# Reading a minibinder's interface with a DUF4926 protein

The target is a DUF4926 domain-containing protein from Methylobacterium sp. yr668. Its binding site spans several strands and neighbouring loops, mixing hydrophobic and charged side chains.

Target sequence: MAARLQFKTTPTKRRVVKGVGTGSKALPEHSMVRLKRSLDLGDGRHMPAGSLGAIVFVHGGGAAYEVEFAKPTHAVVTVPAAGVARAIVAG

Starting minibinder: SLSPEEIEEAKEILALRADYIAERFPDLAEIMAKVKPALLGGGSSKKEIVEALVKQIESAKKENLPEPDAKALKTFLENVKEIFKASN

Modelled complex:
Amino acid sequence: MAARLQFKTTPTKRRVVKGVGTGSKALPEHSMVRLKRSLDLGDGRHMPAGSLGAIVFVHGGGAAYEVEFAKPTHAVVTVPAAGVARAIVAG
Amino acid sequence: SLSPEEIEEAKEILALRADYIAERFPDLAEIMAKVKPALLGGGSSKKEIVEALVKQIESAKKENLPEPDAKALKTFLENVKEIFKASN
Repeated sequence: MAARLQFKTTPTKRRVVKGVGTGSKALPEHSMVRLKRSLDLGDGRHMPAGSLGAIVFVHGGGAAYEVEFAKPTHAVVTVPAAGVARAIVAG
Repeated sequence: SLSPEEIEEAKEILALRADYIAERFPDLAEIMAKVKPALLGGGSSKKEIVEALVKQIESAKKENLPEPDAKALKTFLENVKEIFKASN
């Protein structure tokens, strides 16, 4: 995948463009996020949808994140950008 | 917005981030040691801690902190401020 990396969401392919795609939407390291869908951790455990975490590393300019969760278990998981939403601490 | 239970969870997550920052940036370890108790419900002056954290981050920026690290630290600061606001 050349200049633009988007997570697969549908069978419709996206046009590849240099540095235009989702660059303005990258969440910085330490951003609080909420998991949109349950994730298998690969060891029989899972991280439930709705789990709160913090970004510890930004991949591919925001295409994916390493996210640290504390509950229900401590884990650091690679999550596609489409799999998380920014969590607003104060309303 | 986060529920009261989720705010307590966010405090735990940010305390883990503070530990990482202290390890990654030893010059910030002293202020991170103050931030953690304030996050977790200590009776510390939250305003004074925020002011000190701002000054420490600005000092680190003047000492050749790379821009991505400065942006990350500013994001951490904003999270701390939001938790302090939500906690009281």

The 88-residue binder meets this site mainly through helices 1 and 4 and its N-terminal loop. Every structure and binding verdict here comes from computation, with no experimental measurement behind it. Each candidate is made from, and compared with, the baseline: the best design so far.

## 1. What do Y20R, E23K and E82A do together?

Prediction: The candidate is superior by the score. In helix 1, Y20 rests against target H30, whereas R20 has no steady partner, and position 23 has none before or after. In helix 4, A82 keeps the glutamate's contact with target V89.

Each mutation makes the binder more positive, which may suit a site containing target E29 and E68, but none can be credited alone. All three carry forward.

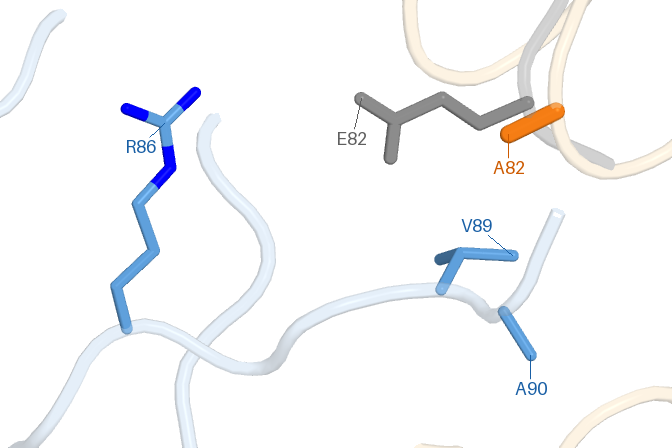
E82A beside target R86, V89 and A90, with the old side chain gray, the new one orange and target residues blue. Throughout, dashed lines are the polar contacts of just the one model drawn; the description keeps to bonds found in a majority of the models.

## 2. How do E6A and F76L fare?

Prediction: The pair is a predicted loss. Alanine at position 6 in helix 1 gives up the salt bridge to target R34, although binder E9 takes it over. In helix 4, L76 still meets target H30, but binder R17 loses that partner and binder L2 leaves target L52. The replacement bridge may not make up for these shifts. The baseline stays.

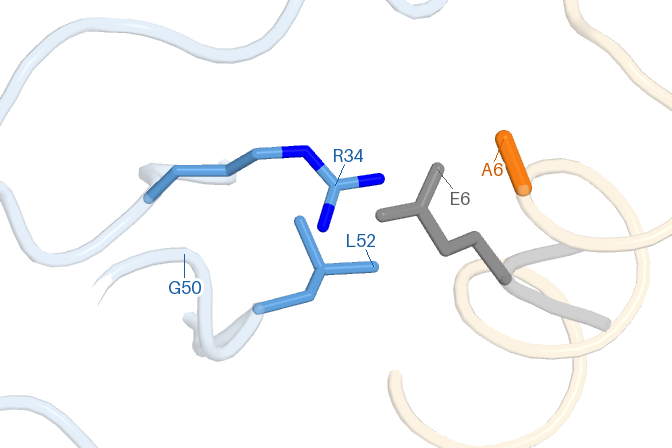
E6A with target R34, G50 and L52.

## 3. What happens with E9F and P68S?

Prediction: This candidate is inferior by the score and is set aside. F9 in helix 1 lies against target K71, as the glutamate does, and binder position 68 in helix 4 has no lasting target contact either way. Removing a negative charge near a lysine could matter, but the contacts do not explain the result.

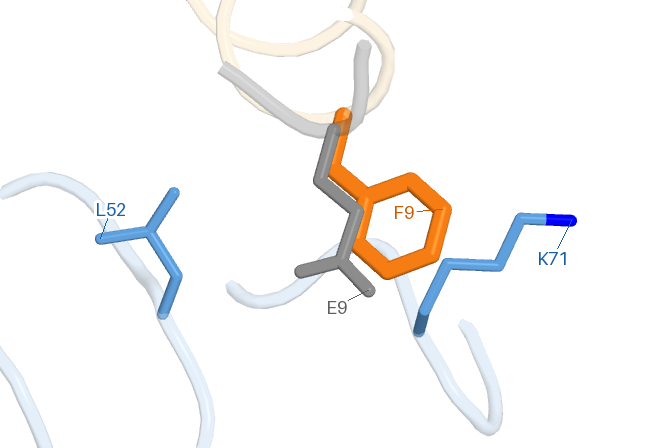
E9F near target L52 and K71.

## 4. What is the effect of I13K and K71R?

Prediction: They are predicted to be strongly deleterious. I13 in helix 1 nestles against target M32, L52, G53 and A54. Lysine keeps target M32 and A54 and reaches F69, but brings a charge onto a largely nonpolar patch, a plausible cost. In helix 4, binder R71 retains target P28 and adds a hydrogen bond to the target's A26 backbone. Neither mutation is kept.

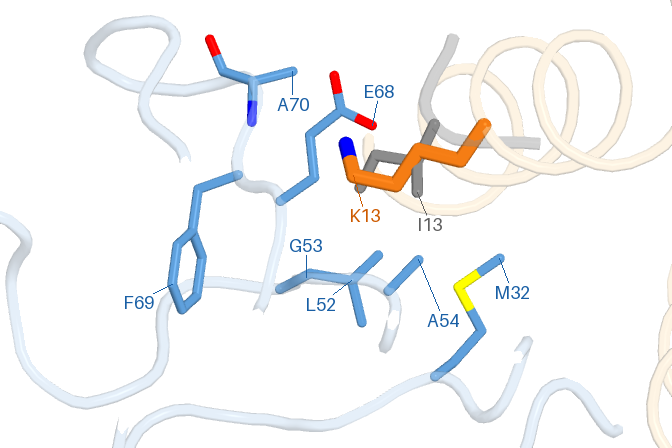
I13K among target residues including M32, L52, A54 and F69.

## 5. What does K71Y do on its own?

Prediction: It gives a predicted loss, so the binder keeps its lysine. Both side chains at this helix 4 position touch target P28. Swapping a flexible, charged chain for an aromatic ring leaves the partner unchanged, and the contacts offer no clear cause.

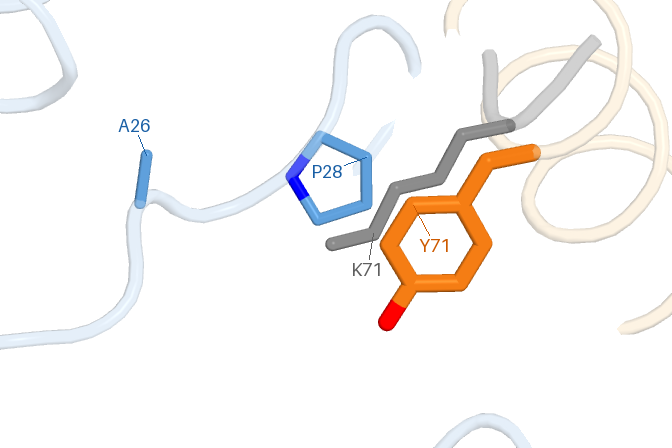
Binder K71Y beside target A26 and P28.

## 6. How does the design respond to I7A, I21F and A82E?

Prediction: It is far inferior by the score, and the baseline holds. In the baseline, I7 has no steady target partner, I21 meets target H30 and A82 meets target V89. The candidate cannot be placed reliably on the target, so its contacts are unknown. Extra bulk at binder position 21 or the restored charge at 82 might contribute.

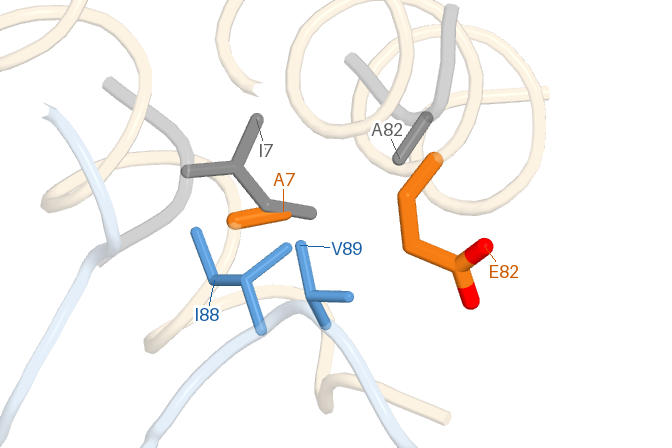
A82E and I7A with target I88 and V89.

## 7. What follows from S1I, E12K and K85T?

Prediction: The combination is predicted to be deleterious and is dropped. The binder's first residue trades a backbone hydrogen bond to target R34 for contact with target A90. Reversing the charge at position 12 removes its salt bridge to target K71, which pairs with binder E5 instead. Position 85 only grazes target G91 in either form, so the altered polar contacts seem the likelier cause.

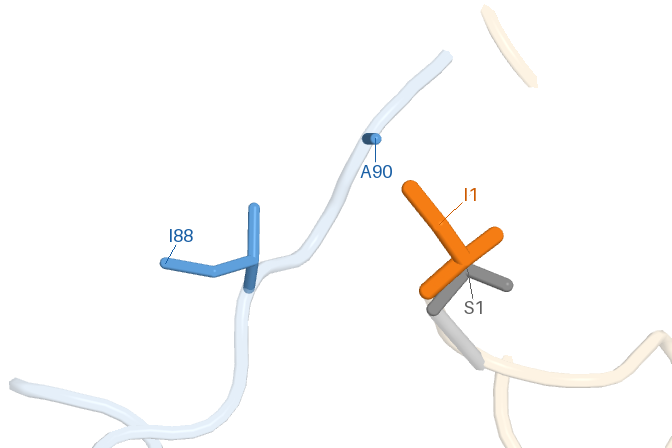
S1I near target I88 and A90.

## 8. What does R17L do on its own?

Prediction: It brings a predicted gain. R17 in helix 1 touches target H30, A54 and V56 and forms a salt bridge with target E68. Leucine keeps only H30 and A54. Meanwhile, binder R20 picks up target V56, and binder A72 gains a backbone hydrogen bond to target H30. Binder L2 moves from target L52 and V89 to I88, and binder E9 leaves target K71.

A compact hydrophobic side chain may fit here well enough to outweigh a salt bridge. L17 joins the baseline.

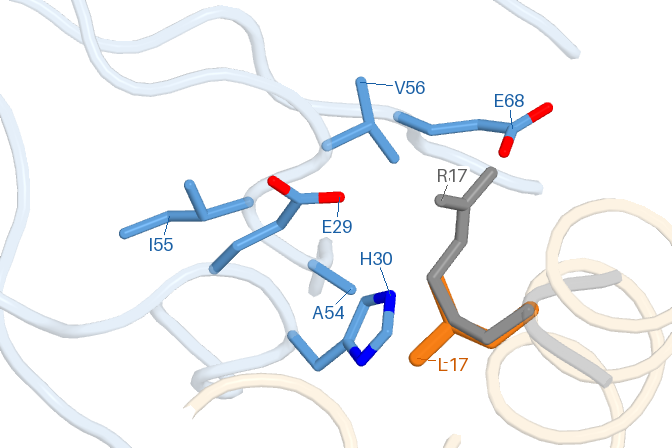
R17L with target residues including H30, A54, V56 and E68.

## 9. How do A10E, R24Q and N79W fare?

Prediction: The result is a large predicted loss, and none is kept. In the baseline, A10 lightly brushes target M32, L52 and I88, R24 skims target E29, and N79 hydrogen-bonds to the backbone of target H30. No trustworthy arrangement emerges for the candidate. A charge beside hydrophobic residues, or a bulky ring replacing that hydrogen bond, could be responsible.

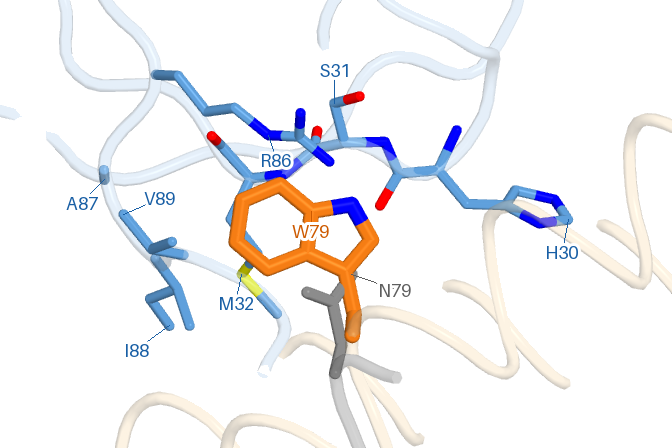
N79W laid onto the earlier design's pose, near target H30, S31, M32 and R86.

## 10. What happens with E12A, L16F and T75E?

Prediction: The candidate is far inferior by the score and is discarded. A12 loses the salt bridge to target K71, while F16 adds target A70 to the leucine's partners, E68 and H74. In helix 4, E75 gains a salt bridge to target R86, but binder K71 leaves target P28, and binder A72 loses target E29 and its hydrogen bond to H30. The new contacts may come at the expense of how helix 4 sits.

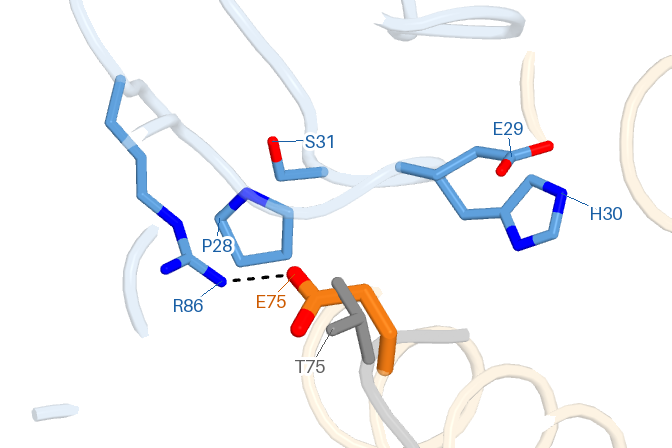
T75E near target P28, H30, S31 and R86.

## 11. What is the effect of L2F and I83V?

Prediction: The pair is predicted to be beneficial. In the N-terminal loop, L2 touches only target I88. F2 spreads across target L52, A87, I88 and V89, and its backbone hydrogen-bonds to that of target A90. Position 83 in helix 4 remains marginal, skimming target V89 instead of I88.

The broad aromatic ring probably anchors the loop, although the mutations are not tested separately. Both carry forward.

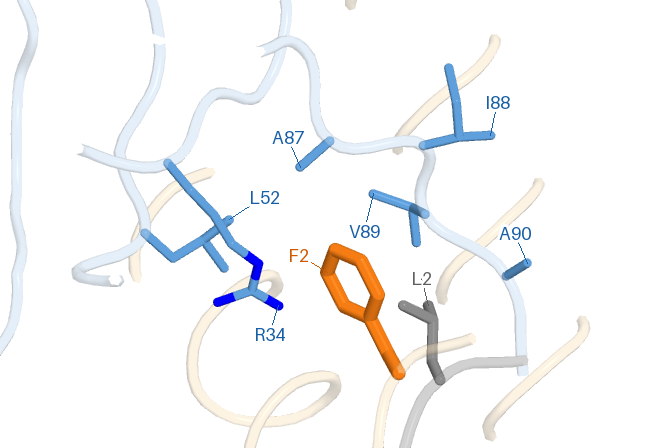
L2F with target R34, L52 and A87 through A90.

## 12. What does A82N do on its own?

Prediction: It is predicted to be strongly deleterious, so alanine stays. A82 sits against target V89, which asparagine scarcely touches. Binder F2 also loses target V89 and its hydrogen bond to A90, and binder K71 loses target P28, although binder N79 gains target M32. A larger polar group may disturb the target segment that helix 4 and the N-terminal loop share.

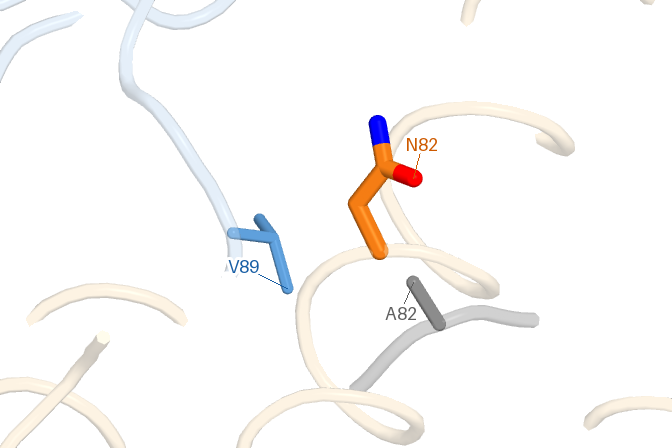
A82N beside target V89.

## 13. What follows from L17R and A72T?

Prediction: They produce a large predicted loss, leaving the baseline unchanged. R17 regains its salt bridge with target E68 and contacts target V56, but leaves target H30, while binder R20 loses V56. T72 keeps target E29 but gives up both contact and hydrogen bonding with H30. The result fits the earlier preference for leucine, though threonine may share the blame.

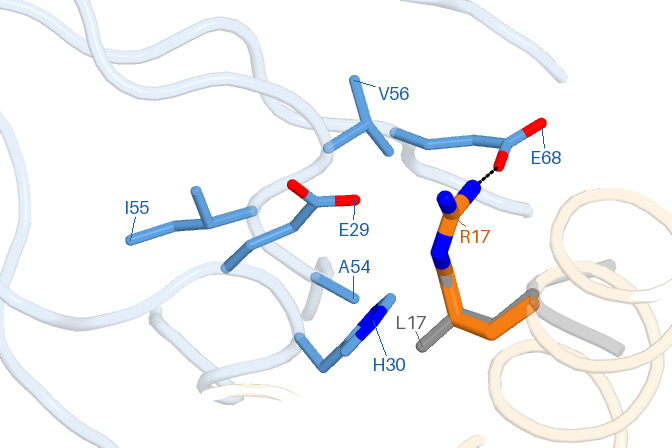
L17R near target H30, A54, V56 and E68.

## 14. How does the design respond to F2V, E9Y and A10L?

Prediction: It is far inferior by the score, and the mutations are dropped. V2 reduces the phenylalanine's broad footprint to a glancing touch on target V89. Helix 1 gains contacts: Y9 hydrogen-bonds to the backbones of target L52 and A70, and L10 settles against target M32 and L52. These apparently cannot offset the smaller loop anchor and the loss of binder A72's hydrogen bond to target H30.

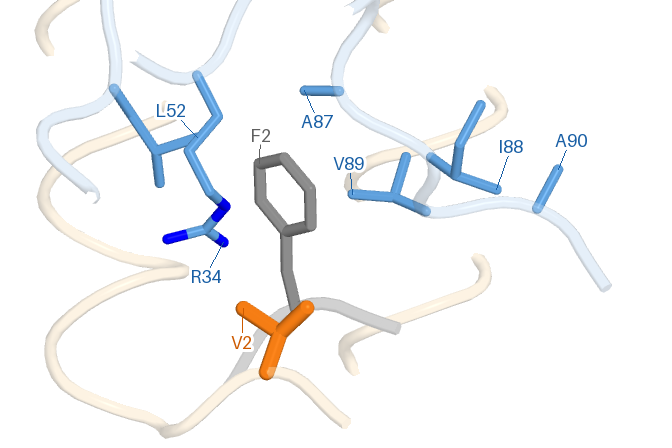
F2V with target R34, L52 and A87 through A90.

## 15. What do I13G and I21Q do together?

Prediction: They are predicted to be strongly deleterious, and neither is adopted. Glycine removes the side chain covering target M32, L52, G53 and A54, and may also loosen helix 1. Q21 stays against target H30 and adds a hydrogen bond to it, but binder F2 loses target L52, V89 and A90. Lost hydrophobic packing is a plausible explanation.

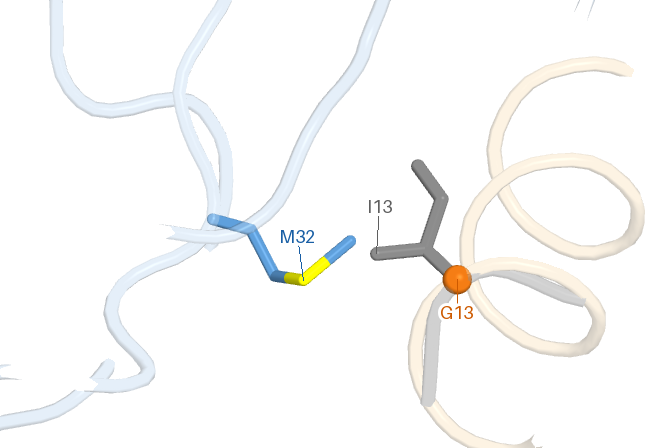
I13G near target M32, with the old binder laid onto the new pose.

## 16. How do A10G and L17P fare?

Prediction: This is a large predicted loss, so the baseline stands. Position 10 remains barely in reach of target M32 and L52, while P17 keeps target H30 but loses A54. The backbone hydrogen bonds from binder F2 and A72 to the target also disappear. Glycine and proline both tend to destabilize helices, which could explain effects so far from the mutations.

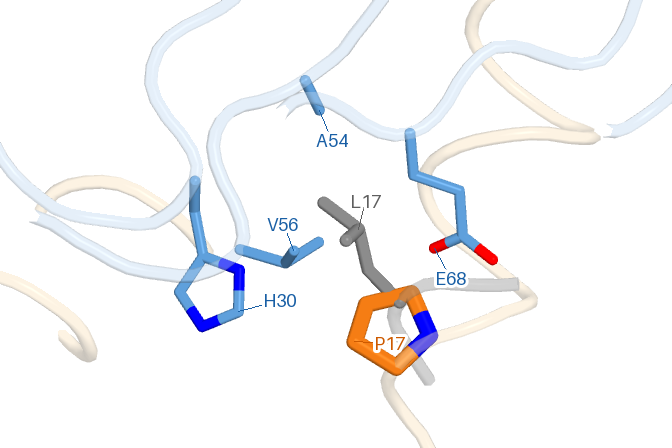
L17P beside target H30, A54, V56 and E68.

## 17. What happens with L17Y and R20Y?

Prediction: The pair is far inferior by the score and is set aside. In the baseline, L17 meets target H30 and A54, while R20 lies against target V56 and forms a salt bridge with target E68. The candidate's placement is too uncertain to read contacts from. Tyrosine cannot make that bridge, and rings a helical turn apart may crowd the site.

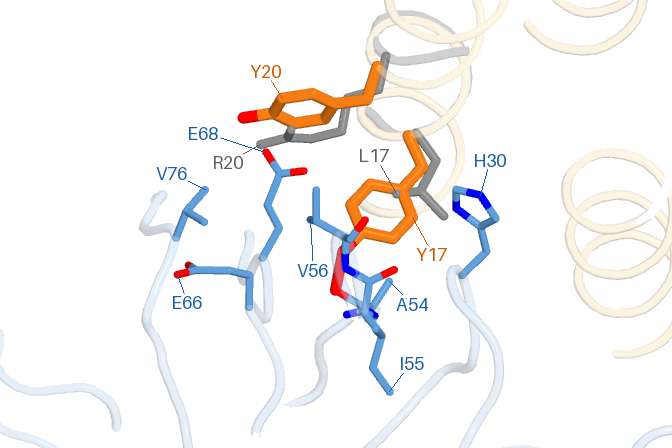
L17Y and R20Y with target residues including H30, A54, V56 and E68.

## 18. What is the effect of R24K, L73V and A82S?

Prediction: They amount to a predicted loss and are not kept. K24 turns a faint contact with target E29 into a salt bridge, V73 grazes target H30 as leucine does, and S82 retains target V89. Binder L14 loses target M32. That lost hydrophobic contact may matter, but the contacts single out no mutation.

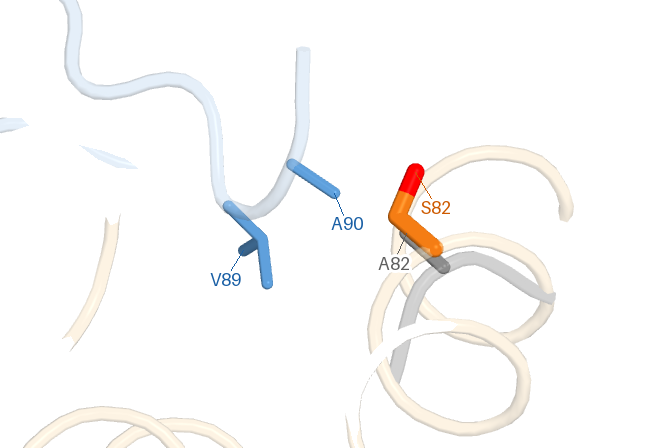
A82S near target V89 and A90.

## 19. What follows from L17I, N79D and A82R?

Prediction: The set is predicted to be strongly deleterious, and the baseline remains. I17 adds target M32 to the leucine's partners. D79 shifts its hydrogen bond from the backbone of target H30 to that of M32 and forms a salt bridge with target R86. R82 leaves target V89 and brings its positive charge near R86, while binder F2 loses target A87, I88 and A90. Repulsion and a loosened loop may outweigh the additions.

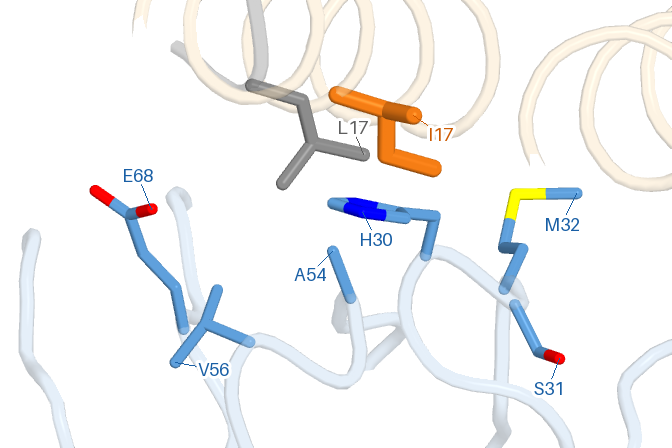
L17I with target residues including H30, M32 and A54.

## What this target wants from a binder

The best design is candidate 11, which carries L2F, R17L, Y20R, E23K, E82A and I83V. It is far superior to the start by the score, and its interface is predicted with confidence.

Final sequence: SFSPEEIEEAKEILALLADRIAKRFPDLAEIMAKVKPALLGGGSSKKEIVEALVKQIESAKKENLPEPDAKALKTFLENVKAVFKASN

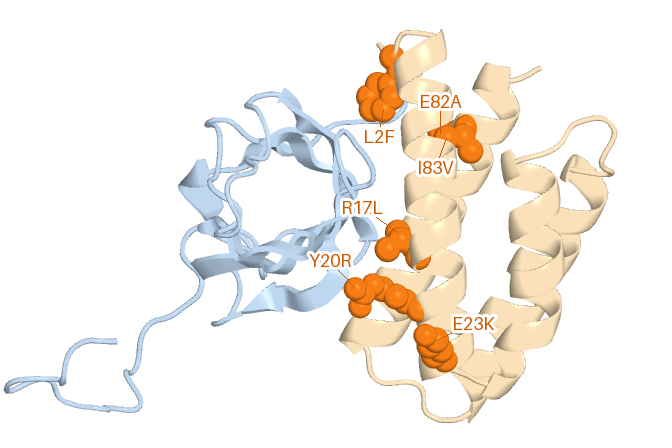
The final complex, with the target pale blue, the binder pale orange and side chains that differ from the start shown as orange spheres.

The predictions favor a hydrophobic face on helix 1, with binder I13, L14, L17 and I21 covering the target's surface around H30, M32, L52 and A54. The preference for leucine over arginine at position 17 is tested in isolation. Charged residues border this face: binder E6, E12 and R20 pair with target R34, K71 and E68, respectively.

They also favor a large aromatic at binder position 2, against target L52 and A87 through V89, and a small alanine at 82 beside target V89. Along helix 4, binder A72 and N79 hydrogen-bond with target H30, while binder T75 and F76 rest against it. Lysine is preferred to tyrosine at binder position 71.

The predictions argue directly against asparagine at binder position 82. Combined mutations suggest, less certainly, avoiding charge at 13 or 82, glycine or proline in helix 1's binding face, and paired tyrosines at 17 and 20. An added salt bridge or hydrogen bond often accompanies a predicted loss when existing contacts give way, so each mutation is best judged across the whole interface.